Q: How does a small helical protein grip a surface where greasy side chains lie among polar groups and exposed backbone? That is the problem posed by this site on a bacterial PD(D/E)XK endonuclease domain-containing protein, and the binder is an 84-residue minibinder.

The target sequence: MGNIGLYYVSYRLSQLGWNVMPTARNAKGIDLIAYSLEGPSYVGIQVKSLSKRNAVPLGTNLNKITGDYWVIVYRVVDNPVAFVMTPNEVKQLATRTERSNRVSYWLEPKHYDVDQFRGVWCRIKAQ

The starting design: LPAAVRYYLSLSAADFEREFAAILRDQERSERRALRYLDALGITDSGGTDDPDVMTPRVLRKGFRVERRQSYNVYQALLRRINQ

In silico complex, binder last:
Amino acid sequence: MGNIGLYYVSYRLSQLGWNVMPTARNAKGIDLIAYSLEGPSYVGIQVKSLSKRNAVPLGTNLNKITGDYWVIVYRVVDNPVAFVMTPNEVKQLATRTERSNRVSYWLEPKHYDVDQFRGVWCRIKAQ
Amino acid sequence: LPAAVRYYLSLSAADFEREFAAILRDQERSERRALRYLDALGITDSGGTDDPDVMTPRVLRKGFRVERRQSYNVYQALLRRINQ
């Protein structure tokens, strides 16, 4: 499932003119490097693949959410839907949960599955 | 620069070449896994579409060919910076 989601994002970006290389073995928390020949410029992208419209686990420390863009994709085989966000937007929209003195963060579908982010591949730009 | 780019630029050319070989092997494994997954679901080629929202074996194979070519472009760009 995750492999197909990463491929899907790669392919959509390639259709828009990016040269895209996946990293090996989760290089520094970035799944894809997108490269523009016209810069040159590099953009680091993290991809979260989901089988269903579920919350994305963000861990216990929001400061570890890095990269230039976060792309969430669900239903990757059957009518995939993608959401293009930034790390700052992910952190700002995170839901904090506390259970038995343990804190965790989640990005809920009600916060990412919105028109602002849905299918907006053009948000991904070189700086 | 993205952290992954800084990491690759910190490697020797020989080490980065080894990393790129690993990236290519991962792409091949991913393609095989994805094709097996489609086969298990009974998804076949049912026309001549190149729409990535219609995930068929033909679309998948084409996409992985493109990904390999584009990965080489990024690799060459980074390798040039390592060797400067």

A: It has to cover nonpolar surface while finding partners for any polar groups it buries. The structures here are computed, as is every verdict on whether binding rises, falls or holds; nothing is measured.

Q: The first trial is I23R. Binder Ile23, in helix 2, rests against target Met21 and Ala24. Does affinity go up or down?

A: Far down, by prediction, so the starting design stays. No reliable bound arrangement emerges. A long, charged arginine probably suits this nonpolar patch poorly.

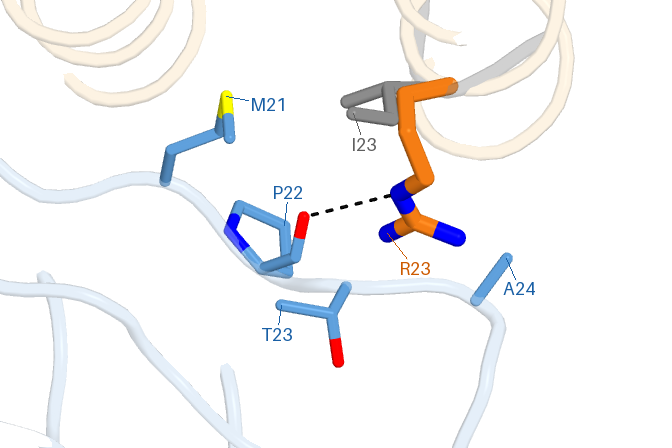
I23R near target Met21 and Ala24, with the old side chain gray, the new one orange and target residues blue. These views use one predicted model apiece and draw its polar contacts as dashes; only those that persist from model to model count as bonds in the text.

Q: Binder Leu38, in helix 2, only grazes target Val77. I need something at least as good as the starting design. Does L38F clear that bar?

A: It roughly matches it in predicted binding, and is not kept. The phenylalanine reaches target Ile4 and Val77, and binder Met55 picks up target Pro80, but the added contact brings no evident benefit.

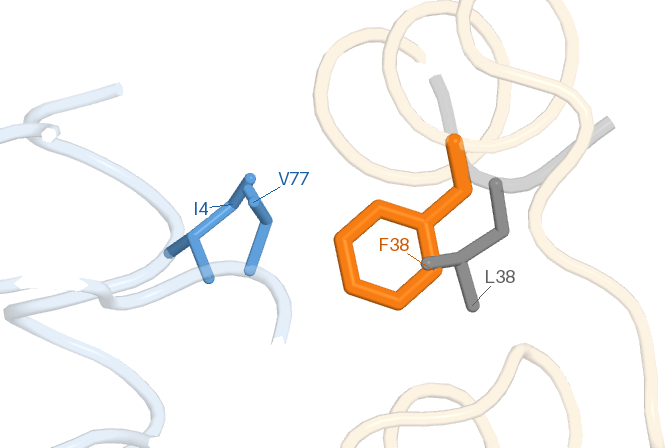
L38F beside target Ile4 and Val77.

Q: P2T and P52K replace two binder loop prolines. Pro2 lies on target Tyr42, Val43 and Gly44, and Pro52 on target Tyr11 and Arg12. Is binding impaired?

A: Yes, severely in the prediction, and the pair is dropped. The threonine keeps only target Gly44, the lysine just brushes target Tyr11 and Gln15, and binder Ala4 loses target Ala27. Lost packing is the likely cause, though neither substitution can be singled out.

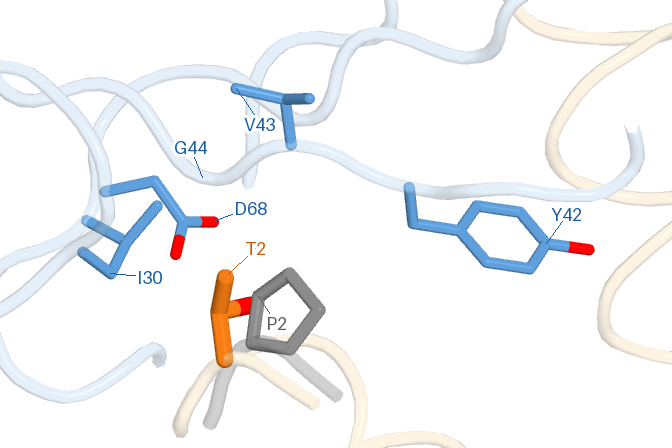
P2T with target Tyr42, Val43 and Gly44.

Q: Binder Tyr8, in helix 1, touches target Met21, Thr23 and Ile33 and hydrogen-bonds to the backbone of target Ala24. Binder Val74, in helix 3, covers target Asn19, Val20 and Met21. Characterise the effect of Y8V with V74N.

A: Very unfavourable: predicted binding suffers, and both are discarded. The binder has no dependable placement. Valine cannot supply the tyrosine's hydrogen bond, and asparagine brings an amide to a largely nonpolar contact; either might be responsible.

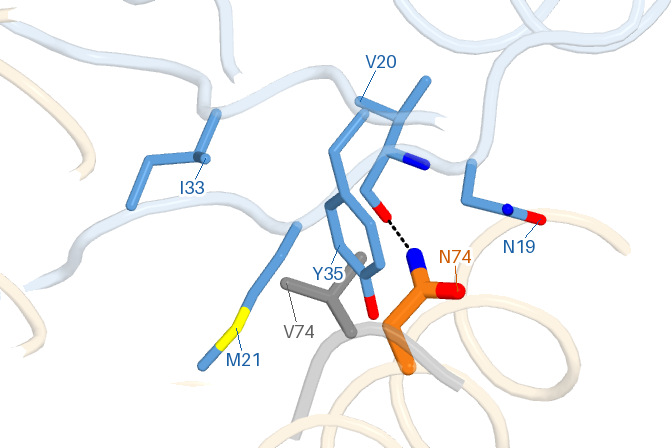
V74N against target Asn19, Val20 and Met21.

Q: I23Q and A34M both alter helix 2, where the isoleucine meets target Met21 and Ala24 and the alanine meets target Ile4. Does this variant bind more tightly or more loosely?

A: Much more loosely, as modelled, with no convincing complex, so it is set aside. Glutamine and arginine both accompany large losses at binder position 23, suggesting a need for a nonpolar side chain, although the methionine may contribute here.

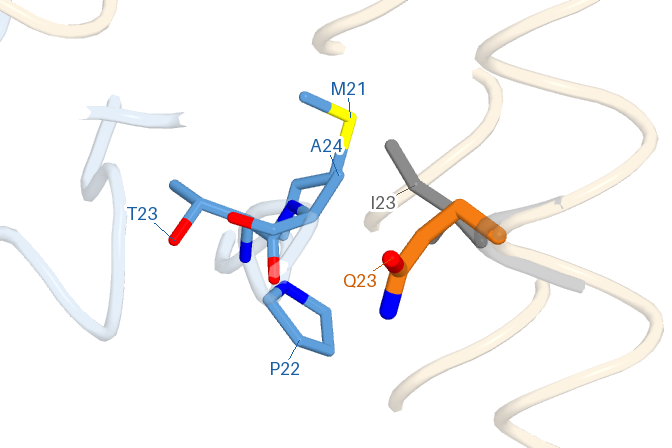
I23Q alongside target Met21, Pro22, Thr23 and Ala24.

Q: A34D changes only that alanine beside target Ile4. Is complex formation favoured or disfavoured?

A: Favoured, the prediction says, and this becomes the best design so far. The aspartate touches target Asn3 and Ile4 and hydrogen-bonds to the latter's backbone. Target Ile4 sits at the start of a helix, where backbone NH groups often lack partners, which plausibly makes a carboxylate welcome.

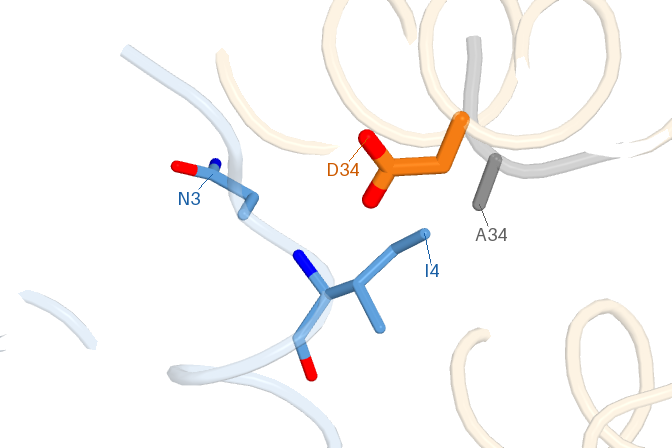
A34D next to target Asn3 and Ile4.

Q: With A34D carried forward, consider Y75E. Binder Tyr75, in helix 3, makes only glancing contact with target Met21. Which way does affinity move?

A: Down, as computed, so the tyrosine stays. The glutamate has no lasting target contact, and binder Ile23 loses its contact with target Thr23. Perhaps the ring supports neighbouring interface residues, but the contacts explain little.

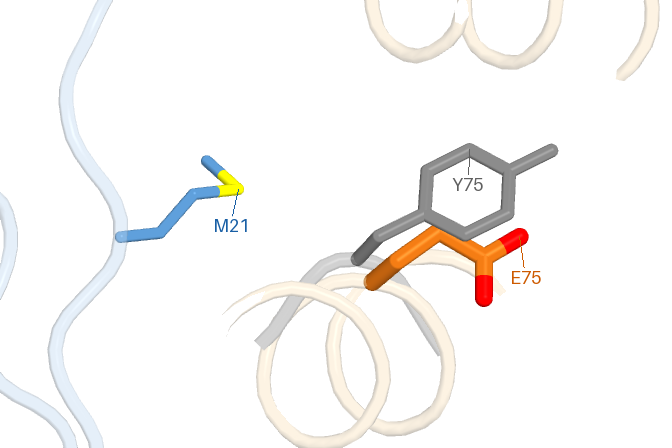
Y75E and target Met21.

Q: F64W and L78K both lie in helix 3. The phenylalanine now skims target Tyr7, while the leucine leans on target Tyr42. Is this variant at least as good as the best design so far?

A: No, its predicted binding falls far short, and it is rejected. Without a trustworthy bound structure, I can only suggest crowding by the tryptophan or the loss of leucine's nonpolar contact.

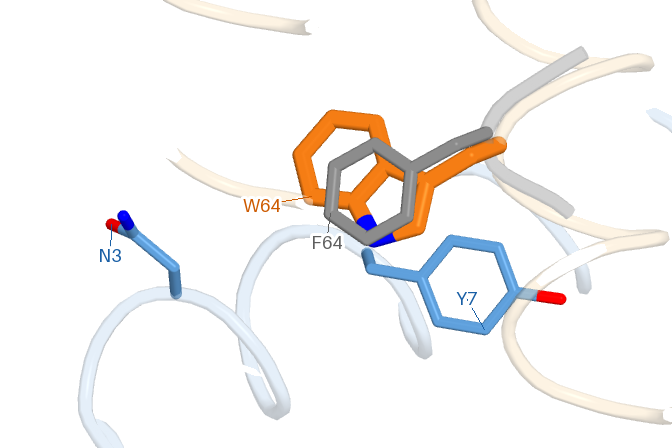
F64W near target Asn3 and Tyr7.

Q: L78A alone changes that leucine on target Tyr42. Does it impair binding?

A: Yes, the predicted loss is large, and the leucine is retained. No well-defined complex appears. Alanine is probably too short to cover the tyrosine ring, implying that this contact matters greatly.

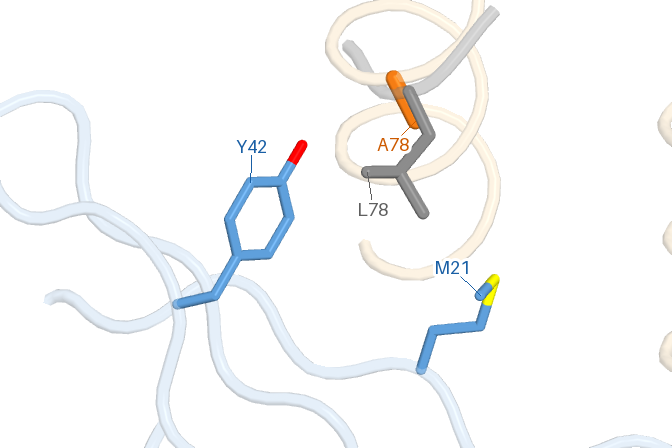
L78A with target Met21 and Tyr42.

Q: Binder Met55, in a loop, now touches target Ile4, Tyr7 and Val77. Binder Gln70, in helix 3, touches target Asn19 and hydrogen-bonds to the backbone of target Trp18. What is the effect of M55W with Q70F?

A: Unfavourable: modelled binding weakens, and neither is kept. The tryptophan retains the methionine's partners and adds target Tyr8. The phenylalanine lies against target Ser14 and Asn19 but cannot make the hydrogen bond. That loss may outweigh the added packing, though the two effects are not separated.

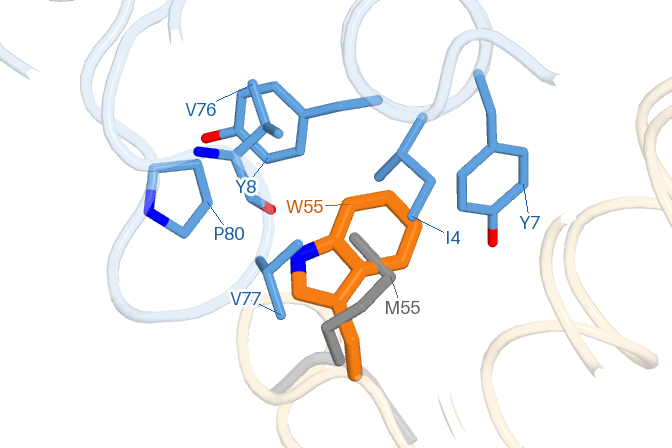
M55W among target Ile4, Tyr7, Tyr8 and Val77.

Q: Next come Y8N and D53L. Binder Tyr8 contacts target Met21, Ile33 and the Ala24 backbone. Binder Asp53, in a loop, hydrogen-bonds to the target's own Tyr8 and forms a salt bridge with target Arg12. Is binding tighter or looser?

A: Far looser, by prediction, and the pair is abandoned. The binder cannot be placed with confidence. Both replacements of binder Tyr8 remove its ring and accompany large losses, but neither comes alone. Here, losing the salt bridge could matter as much.

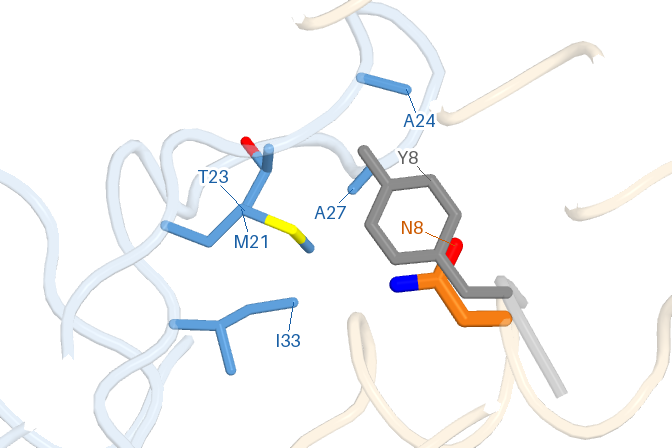
Y8N near target Met21, Ala24 and Ile33.

Q: Binder Glu19, in helix 2, hardly reaches target Ala24. Does E19M favour or disfavour complex formation?

A: Neither; predicted binding is about the same, so the glutamate remains. The methionine is just as peripheral. Binder Asp53 gains target Pro80, while binder Ile23 and Val74 lose target Thr23 and Val20, respectively. This position seems to contribute little.

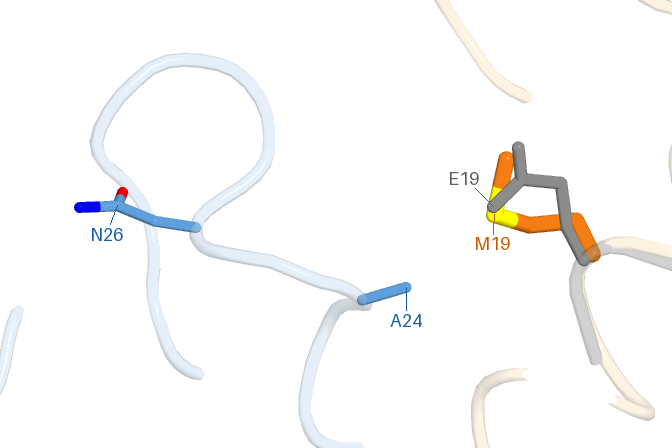
E19M beside target Ala24 and Asn26.

Q: V74D replaces the binder valine that covers target Asn19, Val20 and Met21. Does it push affinity up or down?

A: Steeply down, as computed, and it is not adopted. No credible bound arrangement results. Burying a carboxylate against this strand probably costs water contacts without repayment. A need for nonpolar character would also fit the trial containing V74N.

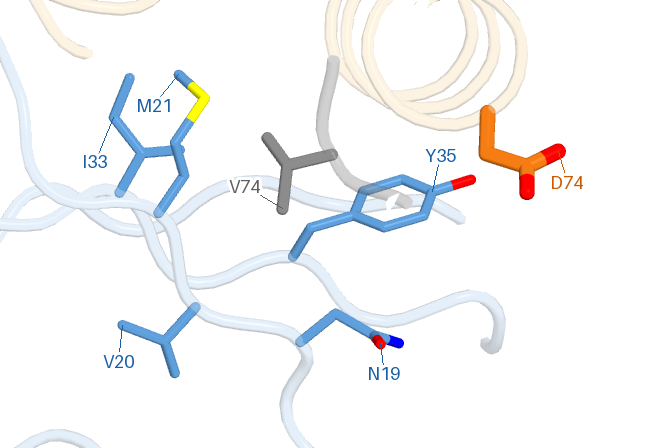
V74D, laid onto the earlier design's pose, with target Asn19, Val20 and Met21.

Q: Take L78K by itself, replacing the leucine against target Tyr42. Does it at least equal the best design so far?

A: No, it is expected to bind far more weakly, with no reliable placement, and is dropped. The lysine alone thus suffices for a large loss, leaving the effect of F64W unknown. Together with L78A, this suggests the position needs both bulk and nonpolar character.

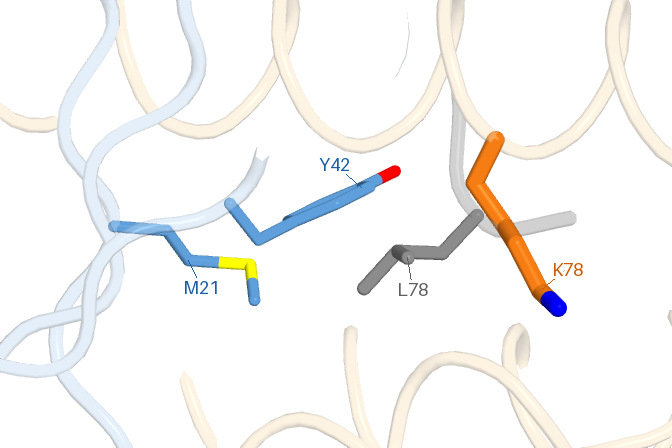
L78K near target Met21 and Tyr42.

Q: Binder Gly63, in helix 3, scarcely meets target Tyr7. Is binding impaired by G63M?

A: Not at all; predicted binding is enhanced, and G63M joins A34D in the best design so far. The methionine nestles against target Tyr7, Tyr8 and Tyr11, probably filling space that glycine leaves empty. Binder Val66 gains target Tyr11, and binder Glu67 hydrogen-bonds to target Ser10. Meanwhile, binder Ser30 trades target Asn3 for Tyr7, which binder Leu60 no longer touches.

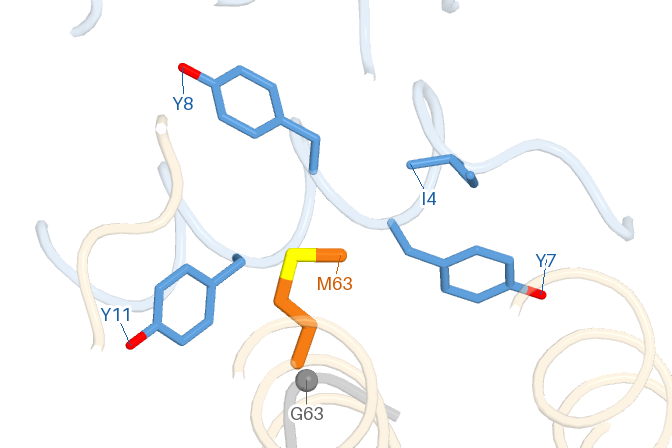
G63M with target Tyr7, Tyr8 and Tyr11.

Q: In that design, binder Tyr37 in helix 2 touches target Ile4. Binder Glu67 in helix 3 touches target Tyr7 and Pro22, besides bonding to target Ser10. Characterise the effect of Y37R with E67N.

A: Favourable: computed binding improves, and both are carried forward. The arginine hydrogen-bonds to target Ser51 and lies against target Val77. The asparagine keeps the glutamate's contacts and adds a hydrogen bond to the backbone of target Val20.

Binder Leu41 and Ile43 also reach target Val77, binder Ser30 returns from target Tyr7 to Asn3, and binder Ile23 and Gln27 lose target Pro22. The new hydrogen bonds and packing plausibly explain the gain, but the credit belongs to the pair.

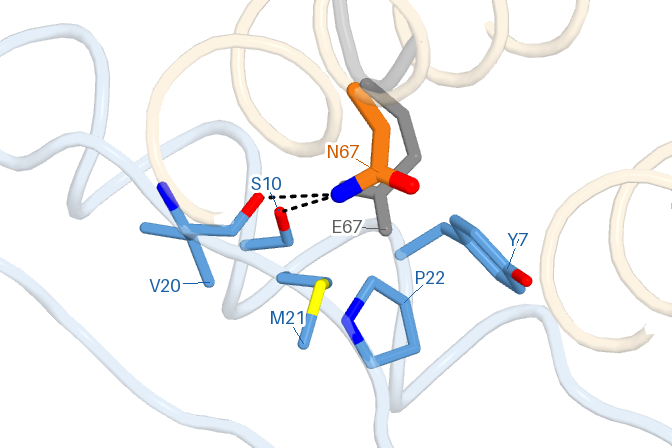
E67N among target Tyr7, Ser10, Val20 and Pro22.

Q: P52D with N67Y replaces that asparagine and the binder loop proline now resting on target Tyr8 and Tyr11. Does the variant bind more tightly or more loosely than the best design so far?

A: Neither; it is predicted to bind about as well, and is not taken up. The aspartate hydrogen-bonds to target Tyr11. The tyrosine contacts target Leu6, Tyr7, Ser10 and Pro22 but lacks the asparagine's hydrogen bonds.

Binder Ser30 gains hydrogen bonding to target Tyr7 as binder Gln27 loses contact with it. Binder Ile23 swaps target Met21 for Pro22, and binder Ala4 loses target Ala27. The gains and losses may simply cancel.

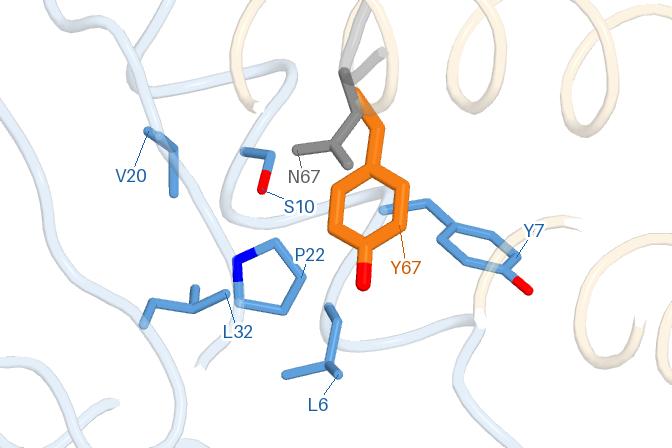
N67Y with target Leu6, Tyr7, Ser10 and Pro22.

Q: Which design is best overall?

A: The one carrying A34D, Y37R, G63M and E67N. Its predicted binding is far better than the starting design's, and its interface is modelled with confidence.

Its sequence: LPAAVRYYLSLSAADFEREFAAILRDQERSERRDLRRLDALGITDSGGTDDPDVMTPRVLRKMFRVNRRQSYNVYQALLRRINQ

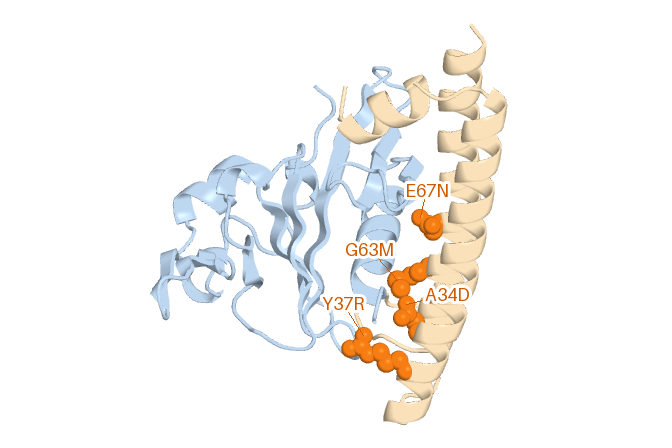
The whole final complex, with the target pale blue, the binder pale orange and side chains that differ from the start as orange spheres.

Q: What does this target want from a binder?

A: The predictions favour nonpolar cover for the target's strands: binder Ile23 and Val74 on target Met21, and a side chain with leucine's bulk at binder position 78 on target Tyr42. They also favour methionine at binder position 63, among the tyrosines of the target helix.

Polar groups are favoured where they find specific partners, most clearly binder Asp34 at the backbone of target Ile4. Binder Arg37 and Asn67 are favoured as a pair, reaching target Ser51, Ser10 and the Val20 backbone. Binder Pro2 and Tyr8 seem worth keeping for their packing, and Asp53 and Gln70 for their polar groups, though that evidence comes from paired substitutions.

The predictions argue against arginine at binder position 23, acidic residues at 74 or 75, and shrinking or charging position 78. They show no gain from simply adding nonpolar bulk at binder positions 19 or 38.